Nanobody substitutions against the Prp31 Nop domain

The target was the Nop domain of U4/U6 small nuclear ribonucleoprotein Prp31 from Xenopus laevis.

Target sequence: IAPNLSIIVGASTAAKIMGIAGGLTNLSKMPACNVMLLGAQRKTLTGFSSTSVLPHTGYIYHSEIVQSLPSDLHRKAARLVSAKCTLASRVDSFHENPEGKIGYDLKEEIERKFDKWQE

Starting nanobody (numbered sequentially along the chain): EVQLVESGGGVVQPGGSLRLSCAASGFTGSPTYEYWYRQAAGIERELIASIHKGDYTGYVDSVKGRFTISRDNSENTMYLQMNSLRAEDTGLYYCAKYVESDDDDDLYPDYNDYWGQGTLVTVSS

The predicted pose of the binder on its target:
């Protein structure tokens, strides 16, 4: 269904962001900053006094690929991963590259940047 | 300043051909993710073709076999060859580039699409 996207964030996260976006075609039209926010909780001030909630953290922020990093890198990682998801979703929306070659290339770029950030 | 300029639009009969160009200037680094979109009146802009990392290309089903995206790195120009044009291909055609800026080593890389102003294609008998 979305092999390149699934390679990057895993099948579970891919399904979640496609579901909330209303399908792969809709996801492919979204800018990366909107993709990053899919699944984000809208925190109101009514629950403010008893909780500390990270605003604007969506499915990608909580995905394993992002959460594998130290917490001070989570937001930066979520931005990078979301950008690559935007690119992957555009490839998948054409129903081409079913073996996921582009997804593997994009994931490798992500991992190289993660390594560089932790040097 | 980043600038994308489309050209090559016009009026053509069904079955005809047009070649659109997208000249890019002002980009730092070499963007590797380039796209054509089109927009018919009253409809949302539609992604129709892409070229990623050199030669990987993709097309929406409605244009496969008729349209070819390509680029000339020496001229920093992207092209869309449009053959066997149909009335439903009428619309405003935009080129776009998705920029991954790596000058930002540490904080918030800029991951945005940049757009041209569009070139009009009209297919009518």
């Amino acid at each position: 269904i979305a092999p390149n996207l699934s390679i990057i964030v895993g099948a579970s996260t891919a399904a979640k962001i496609m579901g909330i976006a209303g399908g792969l075609t809709n996801l492919s039209k979204m800018p990366a900053c909107n993709v990053m926010l899919l699944g984000a909780q809208r925190k109101t001030l009514t629950g403010f006094s008893s909780t500390s909630v990270l605003p604007h953290t969506g499915y990608i922020y909580h995905s394993e690929i992002v959460q594998s990093l130290p917490s001070d890198l989570h937001r930066k990682a979520a931005r990078l991963v979301s950008a690559k998801c935007t690119l992957a979703s555009r490839v998948d929306s054409f129903h081409e590259n079913p073996e996921g070659k582009i997804g593997y290339d994009l994931k490798e770029e992500i991992e190289r940047k993660f390594d560089k950030w932790q040097e | 300043e980043v600038q994308l300029v489309e050209s090559g639009g016009g009026v053509v009969q069904p079955g005809g051909s047009l070649r659109l160009s997208c000249a890019a200037s002002g980009f730092t680094g070499s963007p590797t993710y380039e796209y054509w979109y089109r927009q018919a009146a009253g409809i949302e802009r539609e992604l129709i073709a892409s070229i990623h990392k050199g030669d990987y290309t993709g097309y929406v089903d409605s244009v496969k076999g008729r349209f070819t995206i390509s680029r000339d790195n020496s001229e920093n120009t992207m092209y869309l060859q449009m053959n066997s044009l149909r009335a439903e291909d009428t619309g405003l055609y935009y080129c776009a580039k998705y920029v991954e800026s790596d000058d930002d080593d540490d904080l918030y890389p800029d991951y945005n699409d940049y757009w041209g102003q569009g070139t009009l294609v009209t297919v009518s008998s």

All structures and binding effects were predicted computationally, and none was measured.

1. The mutant combining S50M, L107Y, Y108D and Y111H ranked lower than the starting nanobody, which remained the template. In CDR2, M50 added target V91 to the existing F94 contact. In CDR3, Y107 settled against target R79, L80 and A83, and D108 replaced packing on R79 with a salt bridge. However, H111 gave up the tyrosine's contacts with L80 and A83, and binder K53 lost its salt bridge to target E109. No single substitution could be blamed.

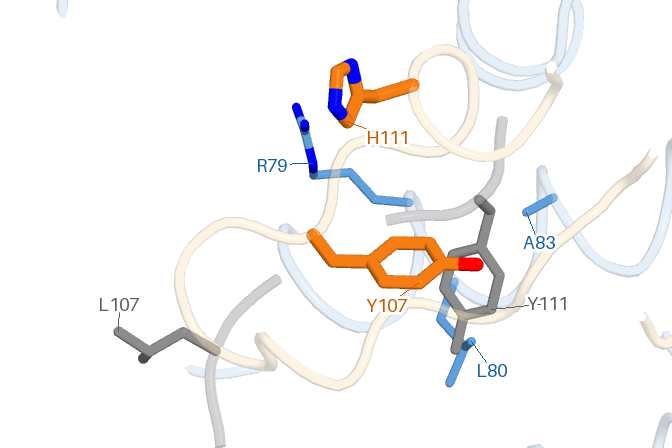
L107Y and Y111H near target R79, L80 and A83, with the old binder overlaid on the new pose (old side chains gray, new orange, target blue). The close-ups each come from a single predicted structure, whose polar contacts are dashed; the description keeps to bonds found in a majority of the models.

2. Y98F with Y108N, both in CDR3, scored slightly above the template and replaced it. Lacking the hydroxyl, F98 lost a hydrogen bond to the target A83 backbone, but stayed against A83 and L87 and exchanged T86 for A32. Phenylalanine plausibly suited these nonpolar neighbors. N108 let go of target R79, which binder Y111 picked up.

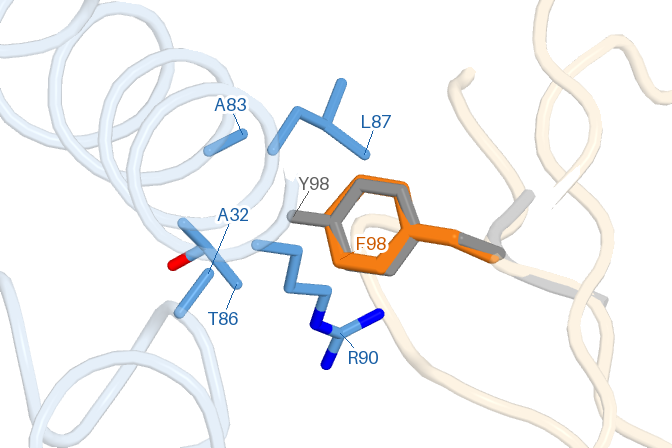
Y98F among target A32, A83, T86, L87 and R90.

3. Together, S50Y, Y59F, D104W and Y111E were predicted to be neutral and were not kept. Y50 reached target V91 as well as F94, and the F59 backbone hydrogen-bonded to target E96. W104 lost the aspartate's links to target K76, K113 and K116, while E111 left R79, L80 and A83. Gains in CDR2 may have offset losses in CDR3.

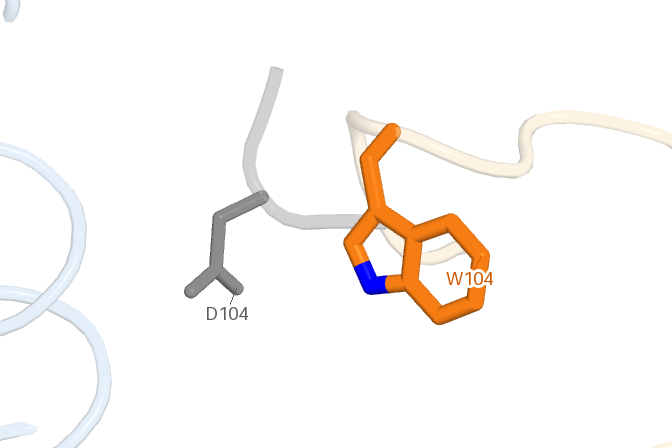
D104W, with the old binder overlaid on the new pose and no target residue close enough to draw.

4. Y56V, S101E, D104W and P109Y ranked level with the template, which was retained. V56 still touched target I102, whereas E101 and W104 had no stable partner. Where proline had only grazed target R79, Y109 lay against R79, L80, A83 and K113, perhaps compensating for the lost salt bridges of binder D104.

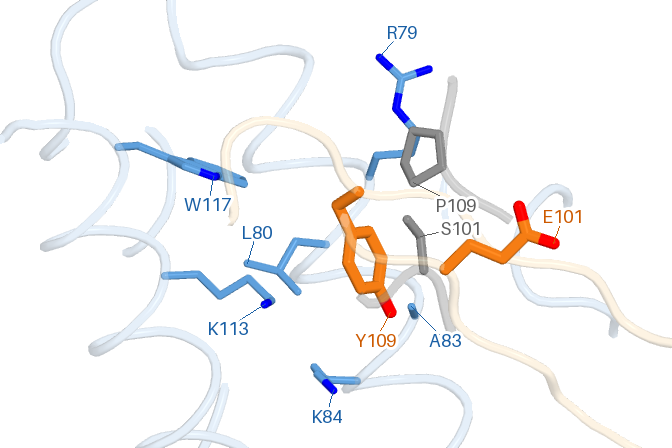
P109Y and S101E with target R79, L80, A83, K84, K113 and W117.

5. With L107I and P109G in CDR3, predicted affinity was lower, and the pair was dropped. I107 gained contacts with target K76 and R79, but binder F98 separated from A83, and the bonds from binder K53 to target E109 and from binder D104 to target K76 disappeared. Exchanging rigid proline for flexible glycine may have loosened the loop.

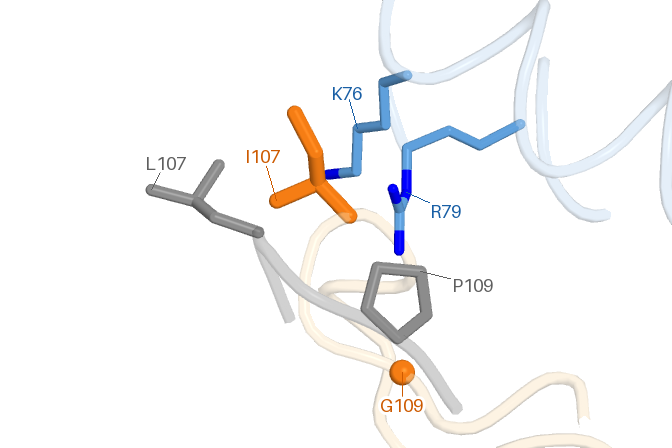
L107I and P109G beside target K76 and R79.

6. Y59I in CDR2 scored about the same as the template and was not adopted. Both side chains only brushed target F94 and E96, suggesting that the ring contributed little. Binder D104 lost its salt bridge to target K113 at no evident cost.

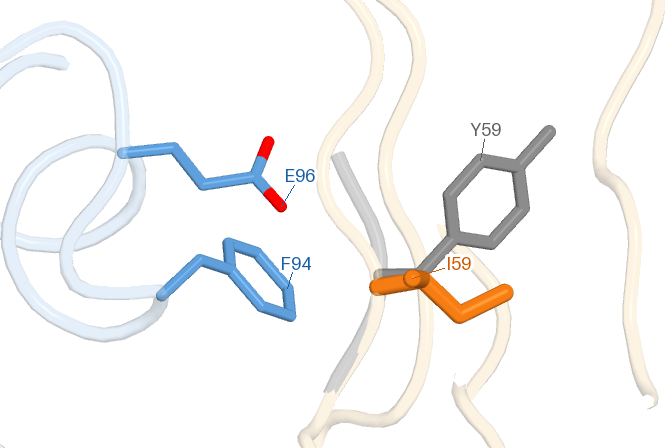
Y59I near target F94 and E96.

7. L107D alone was predicted to be neutral, leaving the template unchanged. Leucine had no lasting contact, while the aspartate's backbone hydrogen-bonded to target R79. Target K113 switched its salt bridge from binder D104 to D102, so neighboring acids in CDR3 appeared able to stand in for one another.

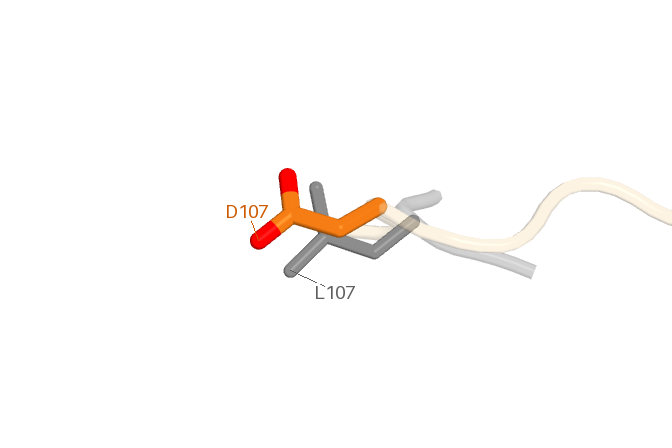
L107D, with no target residue near enough to show.

8. The mutant carrying Y33F, G58N, L107D and P109Q ranked higher and became the template. In CDR1, F33 extended the contact with target L87 to V91, a nonpolar surface suited to a ring without a hydroxyl. N58 rested on target F94, and D107 had no steady partner. Q109 packed against target K76 and R79 and hydrogen-bonded to both, reaching K76 at its backbone. Binder Y35 also gained a hydrogen bond to target R90. F33 and Q109 were plausible contributors, although neither was isolated.

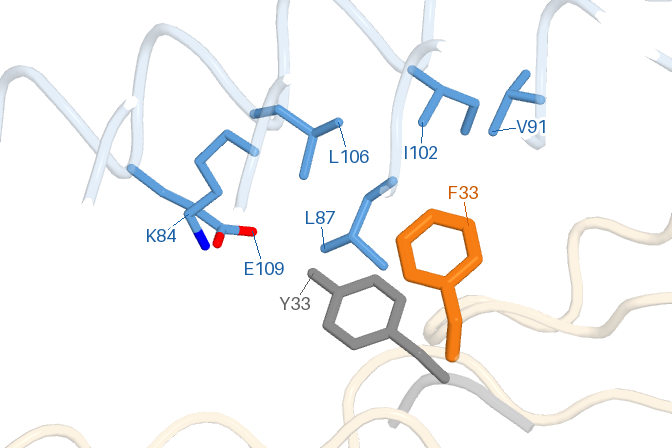
Y33F with target K84, L87, V91, I102, L106 and E109.

9. N108Y, restoring the original tyrosine, was predicted to be slightly beneficial and was carried forward. Neither residue held a stable target contact, so direct interactions did not explain the gain. A new backbone hydrogen bond from binder D106 to target K76 suggested a small adjustment of CDR3.

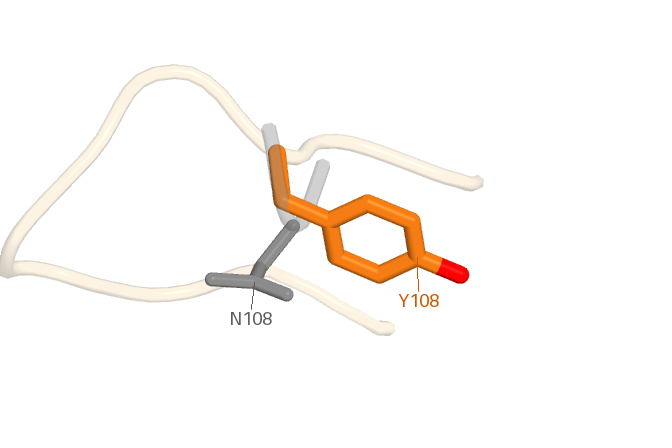
N108Y, with no target residue within drawing range.

10. F33Y, Y59I, F98W and Q109N together scored far below the template and were discarded. Y33 traded target V91 for a hydrogen bond to target E109, while I59 preserved the backbone bond to E96. The shorter N109 kept its bond to target K76 but moved from R79 to L80 and W117. W98 spread onto target T86 and R90 as binder Y35 and L47 lost their hold on R90, so the new contacts came at the expense of established ones.

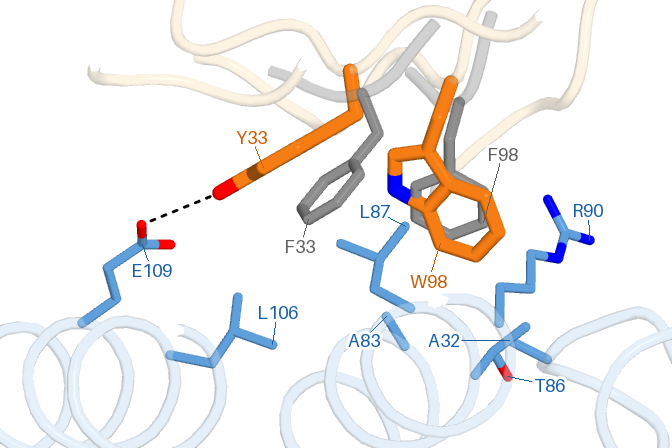
F98W and F33Y with target A83, T86, L87, R90 and E109.

11. H52L in CDR2 was predicted to be deleterious and was not kept. Leucine retained the histidine's contact with target I102 and added L87. Meanwhile, binder F33 shifted from target V91 to R90, and binder Y35 lost both its packing and its hydrogen bond there. The added hydrophobic contact seemed to disturb the neighboring aromatics.

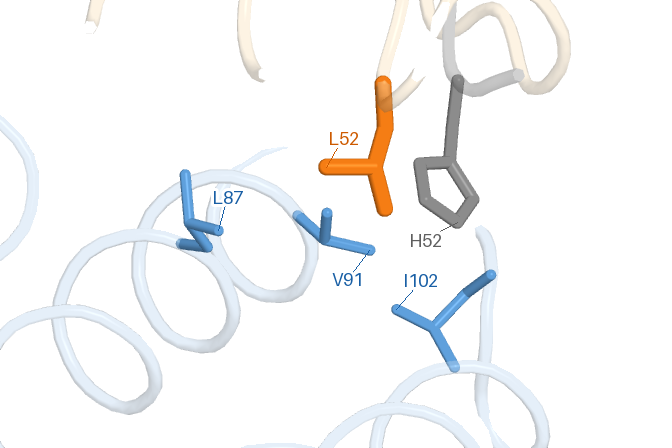
H52L beside target L87, V91 and I102.

12. F98W on its own ranked lower, so phenylalanine stayed. Tryptophan added target T86 and R90 to A83 and L87, yet salt bridges were lost from binder K53 to target E109 and from binder D102 and D104 to target K113. The larger ring probably could not fit without shifting other parts of the interface.

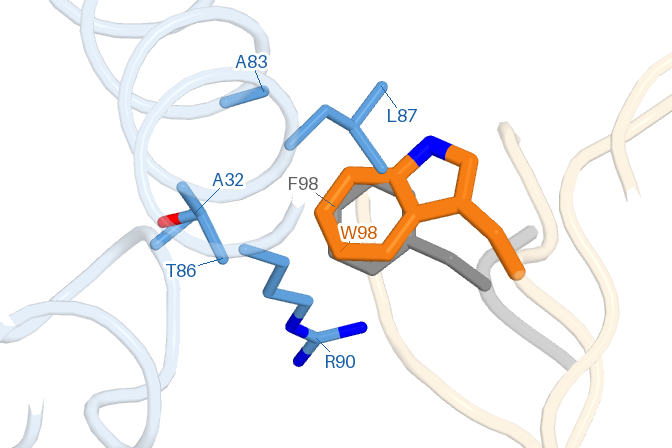
F98W among target A32, A83, T86, L87 and R90.

13. For F33V with D113E, predicted affinity was far lower, and the template stood. Valine touched target L87 but no longer reached V91, and binder F98 lost target A83. In CDR3, E113 preserved the salt bridge to target R90. Either the missing ring at 33 or the longer acid at 113 could have unsettled this patch.

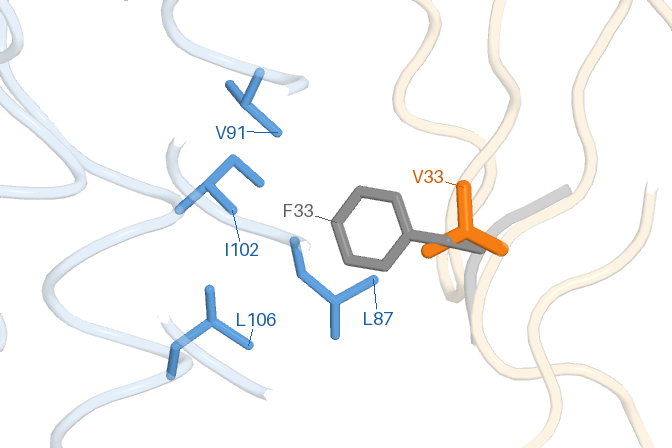
F33V with target L87, V91, I102 and L106.

14. N58T scored slightly below the template and was set aside. Threonine lay on target F94 as asparagine had, but adjacent binder Y59 lost its backbone hydrogen bond to target E96, and binder K53 lost its salt bridge. The branched side chain may have nudged CDR2.

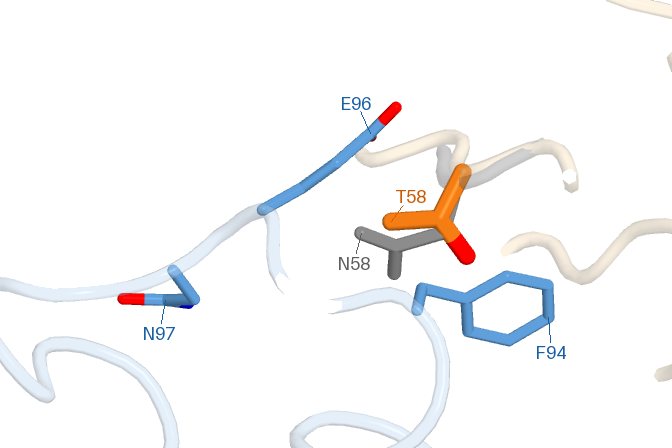
N58T near target F94, E96 and N97.

15. The combination of G29S, D107P, Q109G and Y111F ranked lower and was not retained. Binder position 29 remained out of contact, and P107 touched target K76 without the salt bridge that aspartate made in this template. G109 lost all of the glutamine's interactions with K76 and R79, while F111 kept A83 but left R79 and L80. A reduced grip on this target helix was a likely cause.

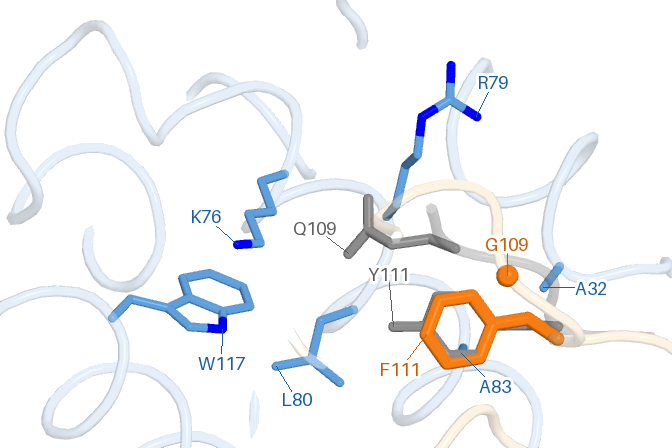
Y111F and Q109G with target A32, K76, R79, L80, A83 and W117.

16. T32E, D55G, Y56R and Q109D were jointly predicted to be strongly deleterious and were rejected. In the template, binder T32 and D55 had no stable contacts, Y56 engaged target N97 and I102, and Q109 held target K76 and R79. The mutant could not be placed reliably on the target, so disruption of those two anchors was only a possible explanation.

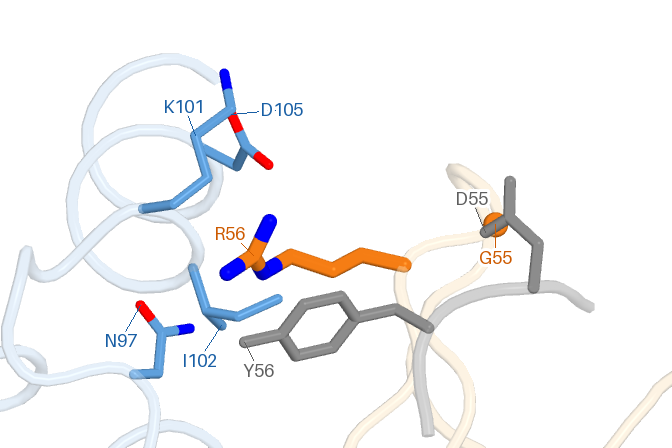
Y56R and D55G with target N97, K101, I102 and D105.

17. N58G, a return to the starting residue, left predicted affinity about unchanged, and the template kept asparagine. Glycine only skimmed target F94 and E96, implying that G58N had contributed little in mutant 8. Binder F33 and Y56 gained packing on target I102 and V91, respectively. This may have balanced the loss of the binder's K53 and D107 salt bridges and of the Q109 hydrogen bond to target R79.

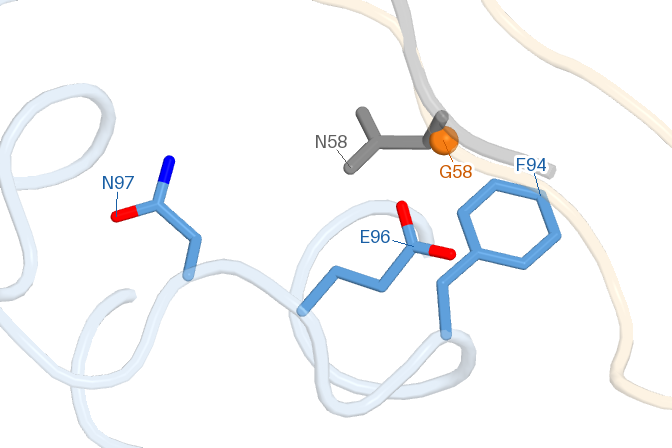
N58G near target F94, E96 and N97.

18. N58T paired with Q109E ranked far lower and was not adopted. T58 touched target F94 and E96. Binder E109 scarcely reached target R79 despite their opposite charges, and the glutamine's hydrogen bonds were gone. Since N58T alone had cost little, Q109E probably caused most of the drop. Glutamate resembles glutamine in shape, but its carboxylate cannot donate a hydrogen bond to the target K76 backbone.

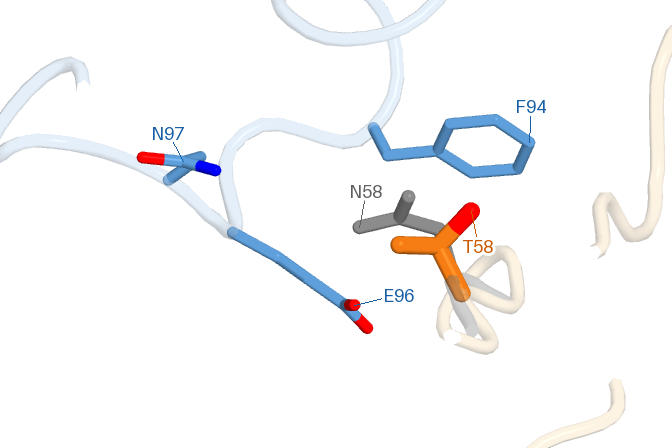
N58T in the double mutant, beside target F94, E96 and N97.

The best design was mutant 9, which ranked far above the starting nanobody and had a confidently predicted interface. It carried Y33F, G58N, Y98F, L107D and P109Q.

Final sequence: EVQLVESGGGVVQPGGSLRLSCAASGFTGSPTFEYWYRQAAGIERELIASIHKGDYTNYVDSVKGRFTISRDNSENTMYLQMNSLRAEDTGLYYCAKFVESDDDDDDYQDYNDYWGQGTLVTVSS

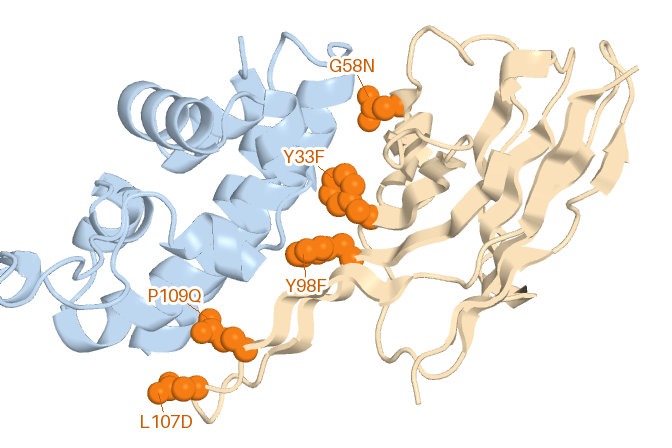
The final complex, with the target pale blue, the binder pale orange and side chains that differ from the start as orange spheres.

The predictions favored moderately sized aromatics on the target's A83, L87 and V91 surface, supplied by binder F33 and F98, with Y35 and D113 holding nearby target R90. Binder H52 and Y56 covered target I102, while L47, S50 and V60 surrounded target F94. At binder 109 they favored glutamine, a long, neutral hydrogen-bond donor facing target K76 and R79. Acidic CDR3 residues complemented target K76, K84, K113 and K116, although individual salt bridges could be lost without penalty. Binder position 58 accepted asparagine or glycine, 59 tolerated isoleucine, and 108 slightly preferred tyrosine to asparagine.

The predictions disfavored tryptophan at binder 98 and leucine at 52, both of which added local contacts while displacing others. Mutants with an acid or glycine at 109, or with F33V plus D113E, also ranked lower, though these substitutions were seen only in combinations.